# Single-residue changes in a minibinder against a WYL domain-containing protein

The target was a WYL domain-containing protein from Alphaproteobacteria.

Target sequence: MTFYTIKEAIRAGCRLKLSLPDSERIVEPHVLGRDRRGKTLLRAYQVSGPADDGAPWKVFDVDRIEHAVENGGRFDHPRPGYRPNDRSMTGGIIERL

Starting minibinder: DAEYWRQFLRSPLGAQYPRKLARLRRLMEQARRAGDERRYERASRDFERVQRMMAGILRLAAQ

In silico complex, binder last:
């Protein structure tokens, strides 16, 4: 469910509300892929929510996302710093902007 | 910043968008010839999203 919701949000250019155990955040999903061990990762630009390390670019372990829902409308451009060939996703890119 | 997006459009990263549009246009035509409505609609949806992204980048570059 969460995986498919994220994949379709990238295809549509839609913002997502992500619920993690201790936080909620609104993000613009940019790249969905896998690392070398097959862990599913989401590279996203955070537009609201906790500023854990102060950087708006976040990488999420999709398995730790409890819920994802389209929220906050569409976005019509990638954010500065977008890297379509995300170097963390050595296991392959599943979807990107 | 408009200059950032102008440089993005001139770079290989920006060049991906015209290539994506050309490929999707070809997929739509192939689907139309084959009468494959599902494939056509999927490619059309992707085309519209990529077109929106290019339009957004162009607006930012023009400011």
């Amino acid at each position: 469910m969460t995986f498919y919701t994220i994949k379709e949000a990238i295809r549509a250019g839609c913002r997502l509300k992500l619920s993690l155990p201790d936080s909620e955040r609104i993000v613009e999903p940019h790249v969905l892929g896998r690392d070398r061990r097959g862990k599913t990762l989401l590279r996203a630009y955070q537009v609201s929510g906790p500023a854990d390390d102060g950087a708006p670019w976040k990488v999420f372990d999709v398995d730790r996302i409890e819920h994802a829902v389209e929220n906050g409308g569409r976005f019509d451009h990638p954010r500065p710093g977008y890297r379509p060939n995300d170097r963390s996703m050595t296991g392959g890119i599943i979807e990107r902007l | 910043d408009a200059e950032y997006w102008r440089q993005f459009l001139r770079s290989p990263l920006g060049a991906q968008y015209p290539r994506k549009l050309a490929r999707l246009r070809r997929l739509m035509e192939q689907a139309r010839r084959a009468g494959d409505e599902r494939r056509y609609e999927r490619a059309s949806r992707d085309f519209e999203r990529v077109q929106r992204m290019m339009a957004g980048i162009l607006r930012l570059a023009a400011q």

All structures and binding effects described here were computed, and none were measured.

## 1. Q16N

Q16N, in the binder's second helix, was predicted to be tolerated, with no real gain or loss. Gln16 had packed on the target's Pro84, whereas the shorter asparagine made no consistent contact. The glutamine therefore appeared to contribute little, and the starting design remained the current lead.

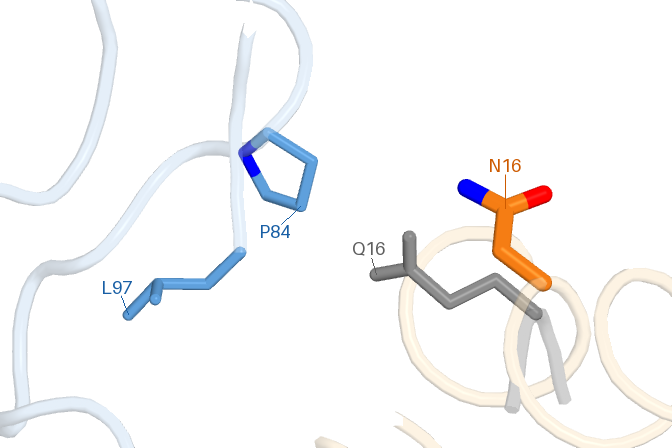
Q16N beside target Pro84 and Leu97, with the old side chain in gray, the new one in orange and target residues in blue. These views use one predicted model apiece and draw its polar contacts as dashes; some don't hold up in repeat predictions, and the text doesn't count them.

## 2. I57E

The calculation strongly disfavored I57E. Ile57, in the binder's third helix, had rested against the target's Pro78, and with glutamate there the complex could not be modelled reliably. A charged group is probably a poor substitute for a hydrocarbon surface against a proline ring.

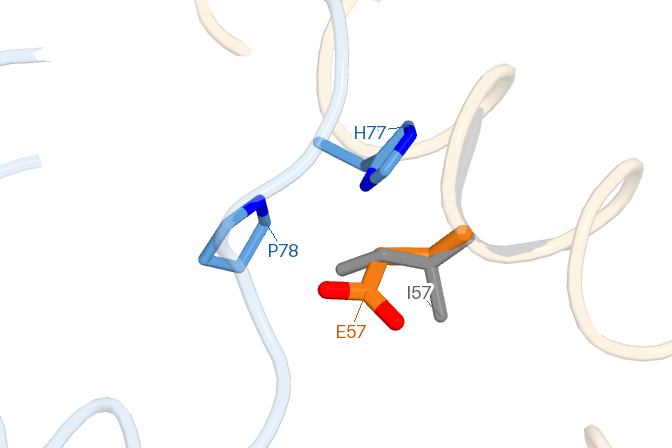
I57E overlaid on the earlier design's pose, with target His77 and Pro78.

## 3. G56L

G56L was predicted to be damaging. Gly56, also in the third helix, had only grazed the target's Asp76 and His77, and the leucine variant found no dependable binding position. The helix may pass too close to this target loop to accommodate a large side chain.

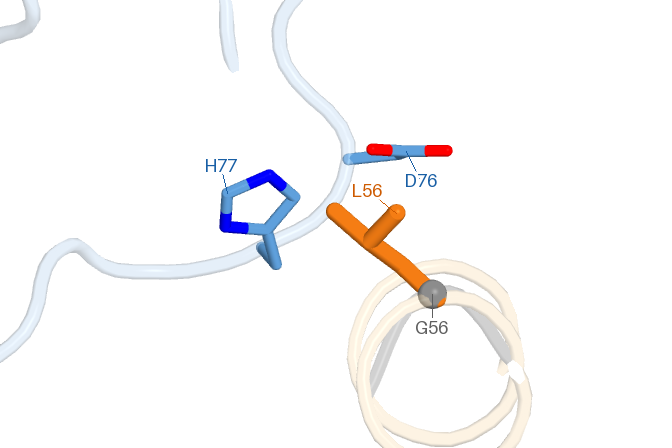
G56L overlaid on the earlier design's pose, with target Asp76 and His77.

## 4. W5S

W5S, in the binder's first helix, was disfavored by the calculation. Trp5 had lain across the target's Pro78, Arg79 and Pro80, while the serine variant's placement was uncertain. Aromatic rings pack well against prolines, and serine was presumably too small to cover this stretch.

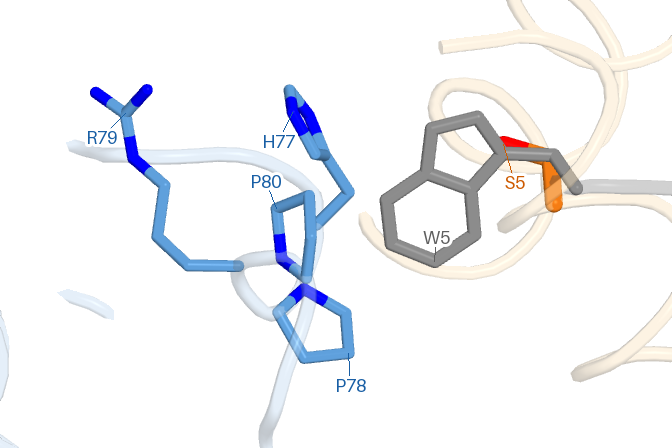
W5S with target His77, Pro78, Arg79 and Pro80.

## 5. K20L

The prediction for K20L was that it would be damaging. From the binder's second helix, Lys20 had hydrogen-bonded to the backbone of Leu97, the last residue of the target sequence. A leucine side chain cannot donate such a bond, which may explain why no convincing complex emerged.

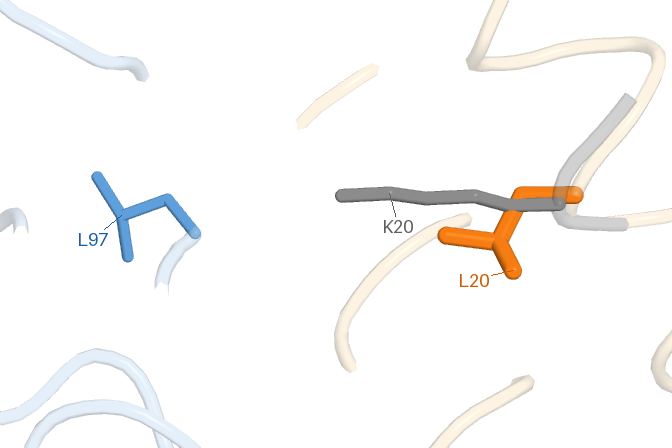
K20L overlaid on the earlier design's pose, with target Leu97.

## 6. I57P

I57P was disfavored by the calculation. It removed the isoleucine that packed on the target's Pro78 and left the binding arrangement unresolved. Although nonpolar, proline has less reach and interrupts helical hydrogen bonding, either of which could have contributed.

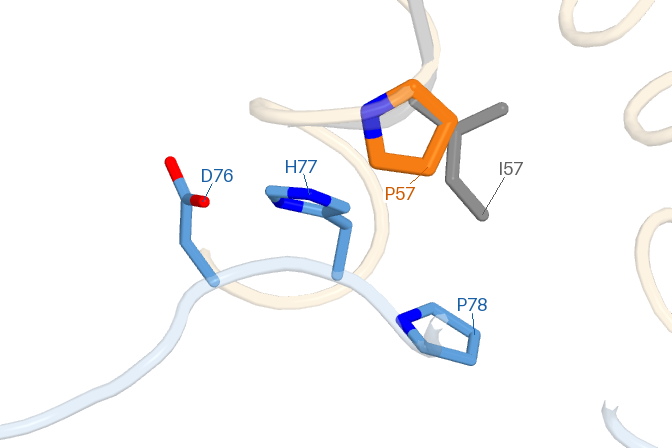
I57P with target Asp76, His77 and Pro78.

## 7. L60T

L60T, near the end of the binder's third helix, was predicted to be damaging. Leu60 had packed on the target's His77, and the threonine variant could not be placed with confidence. Being shorter and more polar, threonine probably covered the histidine less well.

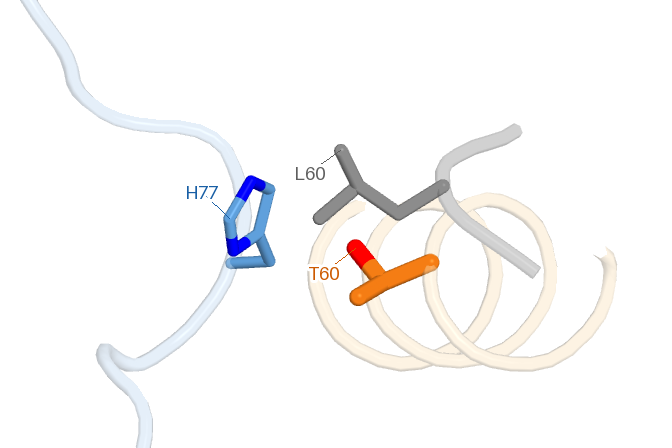
L60T with target His77.

## 8. Y4H

The calculation disfavored Y4H. In the binder's first helix, Tyr4 had both packed on the target's Pro80 and hydrogen-bonded to the backbone of Gly81. The histidine variant gave no trustworthy model of the complex, perhaps because its smaller ring could not fill both roles. None of the changes so far had displaced the starting design.

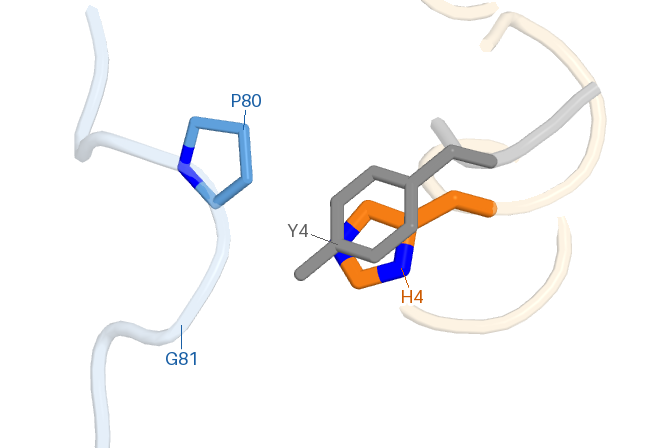
Y4H with target Pro80 and Gly81.

## 9. R49L

R49L was strongly favored by the calculation, and the variant became the current lead. Arg49, in the binder's third helix, had packed on the target's Arg11, Ala12 and Leu97 and hydrogen-bonded to the Arg11 backbone. Leucine kept only the packing on Arg11 and Ala12. Elsewhere, the binder's Arg52 gained a hydrogen bond to the backbone of target Gly13, while Lys20 lost its bond to Leu97.

The lost contacts were evidently affordable. Leucine plausibly suited the methyl group of Ala12 and the hydrocarbon stem of Arg11 without bringing another positive charge near that arginine.

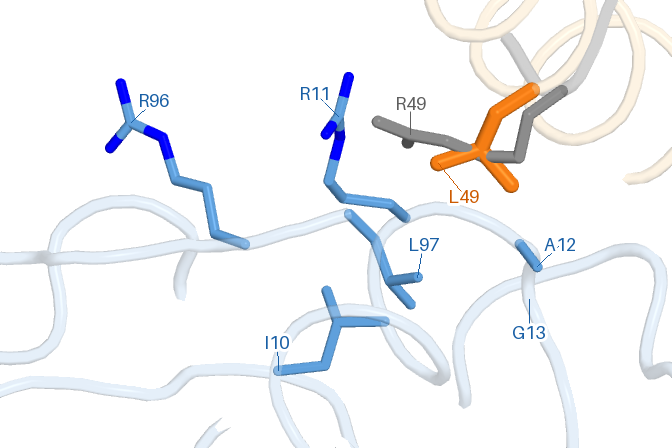
R49L with target Ile10, Arg11, Ala12, Gly13, Arg96 and Leu97.

## 10. G56H

G56H was predicted to be severely damaging to the current lead, which now carried Leu49. Glycine had made only marginal contact with the target's Asp76 and His77, yet histidine in its place left no reliable bound structure. Since both a nonpolar and a polar replacement had fared poorly, lack of room was the likeliest cause.

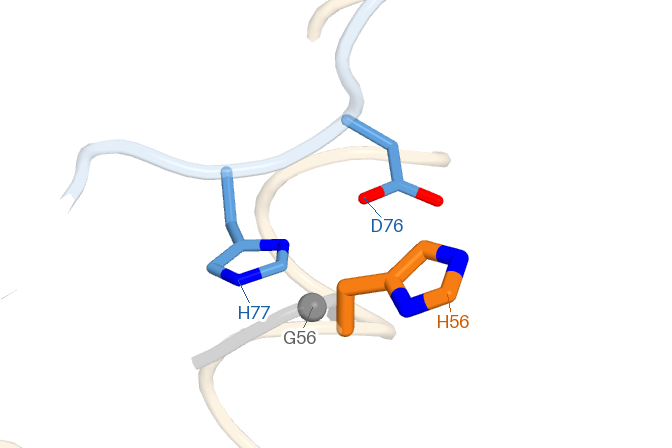
G56H with target Asp76 and His77.

## 11. R52S

The calculation heavily disfavored R52S. From the binder's third helix, Arg52 had hydrogen-bonded to the backbone of target Ala12, Gly13 and Phe75 and packed on Arg74 and Asp76. Serine merely brushed Asp76. The backbone bonds apparently outweighed any repulsion between Arg52 and the target's Arg74.

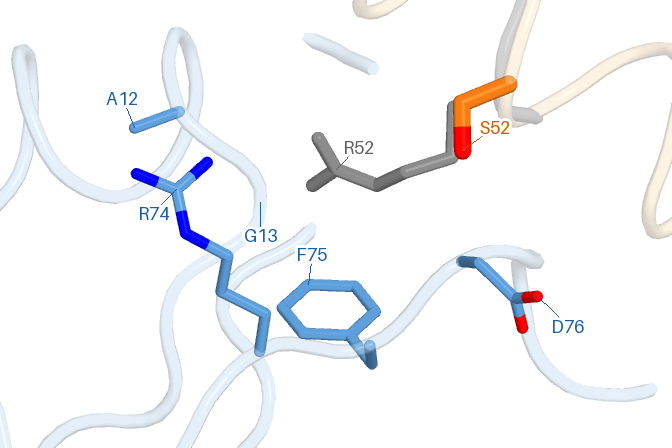
R52S with target Ala12, Gly13, Arg74, Phe75 and Asp76.

## 12. K20R

K20R was predicted to be advantageous and joined R49L in the current lead. Lys20 had by then retained only slight contact with the target's Arg96. Arginine restored the hydrogen bond to the Leu97 backbone, despite bringing its charge close to Arg96. The binder's Tyr17 also gained a bond to that backbone, and its Phe8 and Gln16 packed on target Pro84. Arginine's longer reach and broader hydrogen-bonding head may have steadied this side of the interface.

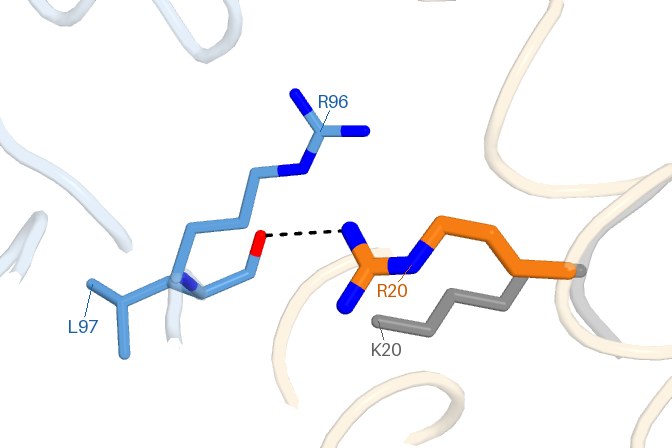
K20R with target Arg96 and Leu97.

## 13. R52I

R52I was disfavored by the calculation. In the current lead, Arg52 formed a salt bridge with the target's Asp76 alongside its backbone bonds to Ala12, Gly13 and Phe75. Isoleucine kept only packing on Asp76, and the binder's Met53 lost contact with target Pro78. The binder's Arg59 took up a salt bridge with Asp76, but this seemingly could not replace the backbone bonds.

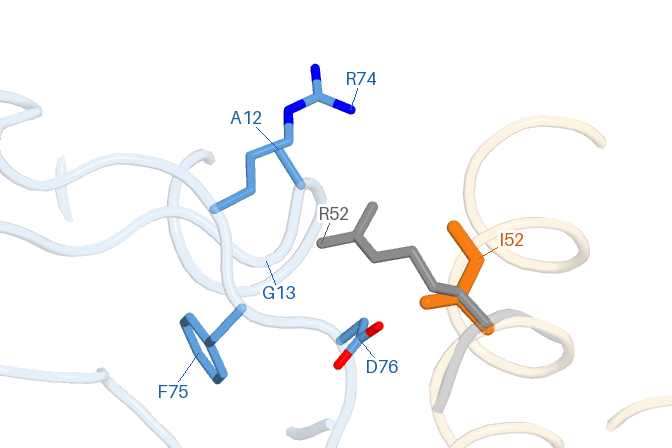
R52I with target Ala12, Gly13, Arg74, Phe75 and Asp76.

## 14. R20F

For R20F, the predicted effect was highly damaging. Phenylalanine gave up Arg20's hydrogen bond to the target's Leu97 and scarcely reached Arg96, while the binder's Gln16 came away from Pro84. Together with K20L, this suggested that a long hydrogen-bond donor mattered more here than relief from the neighboring positive charge.

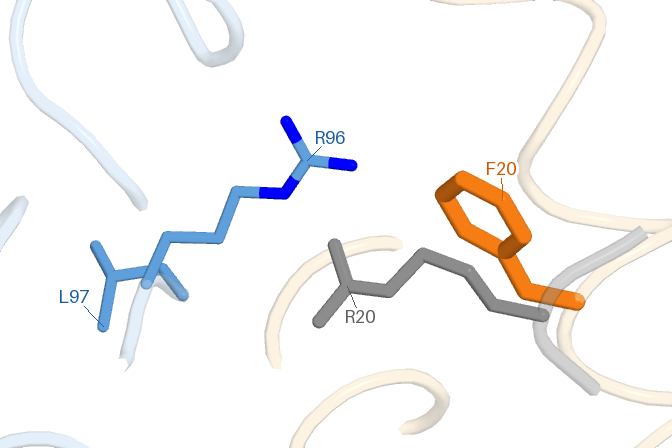
R20F with target Arg96 and Leu97.

## 15. Q16E

Q16E was predicted to be tolerated but made essentially no difference, so the current lead was kept. The binder's side chain exchanged packing on the target's Pro84 for a salt bridge with Arg96. Charge pairs at a protein surface compete with water, which may be why this one brought no net benefit.

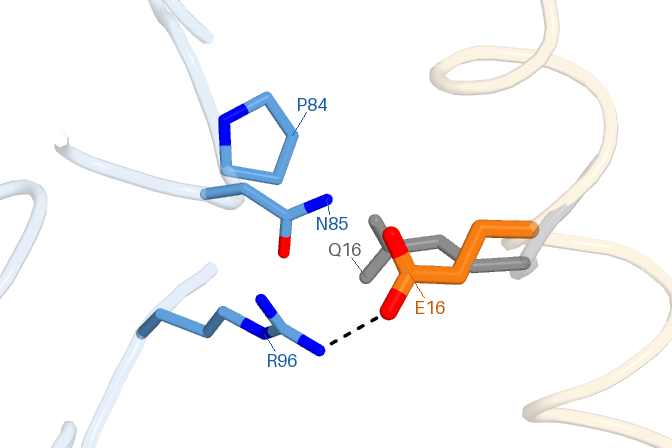
Q16E with target Pro84, Asn85 and Arg96.

## 16. R52Y

R52Y was strongly disfavored by the calculation. Tyrosine packed on the target's Arg74 and Asp76 but reproduced neither Arg52's backbone bonds nor its salt bridge. The binder's Arg59 again paired with Asp76 without rescuing the design. Small, aliphatic and aromatic replacements had now all lost ground, pointing to a specific need for arginine's hydrogen-bonding group.

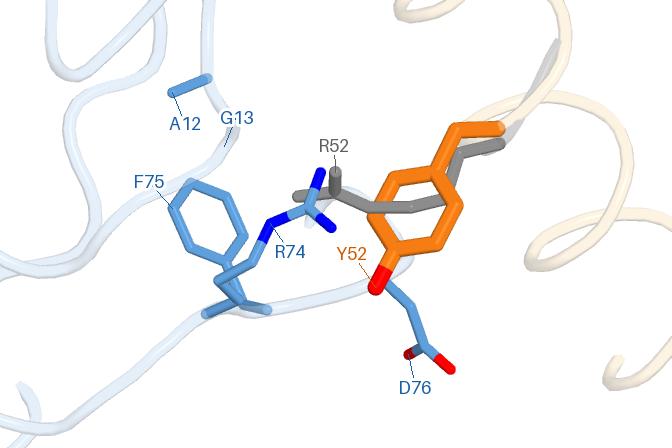
R52Y with target Ala12, Gly13, Arg74, Phe75 and Asp76.

## 17. Q16L

The calculation favored Q16L, and the change was added to the current lead. Like glutamine, leucine packed on the target's Pro84, and the model also gained packing of the binder's Tyr4 on target Gly81 and of Leu49 on Ala12. A fully nonpolar side chain probably matched the proline ring better than the polar residues tried here, complementing the binder's Phe8 and Leu13 on the same residue.

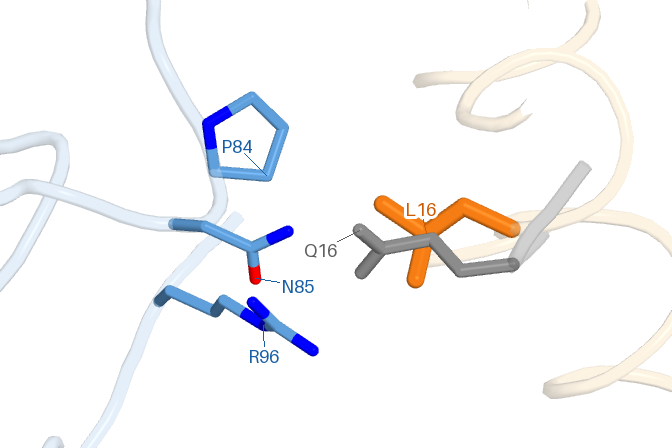
Q16L with target Pro84, Asn85 and Arg96.

## Best design

The best design combined R49L, K20R and Q16L. It was strongly favored over the starting design by the calculation, and its interface was modelled with confidence.

Final sequence: DAEYWRQFLRSPLGALYPRRLARLRRLMEQARRAGDERRYERASRDFELVQRMMAGILRLAAQ

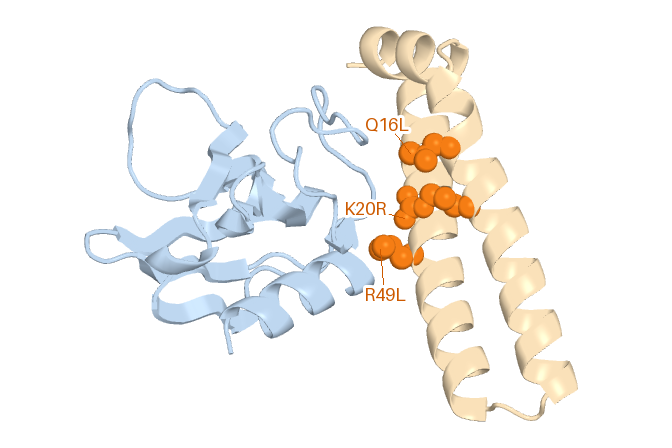
The whole final complex, with the target in pale blue, the binder in pale orange and side chains that differ from the start as orange spheres.

## What the predictions favor against this target

The predictions favored nonpolar and aromatic cover for the target's proline-rich loop. That meant binder Tyr4 at Pro80 and Gly81, Trp5 along Pro78 to Pro80, Leu16 on Pro84, Ile57 on Pro78 and Leu60 on His77. Leucine was also preferred to arginine at binder position 49, against target Arg11 and Ala12.

Arginine was favored where it could hydrogen-bond to target backbone, even near another positive charge: binder Arg52 to Ala12, Gly13 and Phe75, and Arg20 to Leu97. The final model also had binder Met53 packed on target Phe75 to Pro78 and Leu97, and salt bridges from binder Arg45 and Asp46 to target Glu8 and Arg11, respectively, although these positions were not varied.

The calculations argued against bulky replacements for Gly56, smaller or more polar side chains at binder positions 4, 5 and 60, glutamate or proline at 57, and giving up the long hydrogen-bond donors at 20 and 52.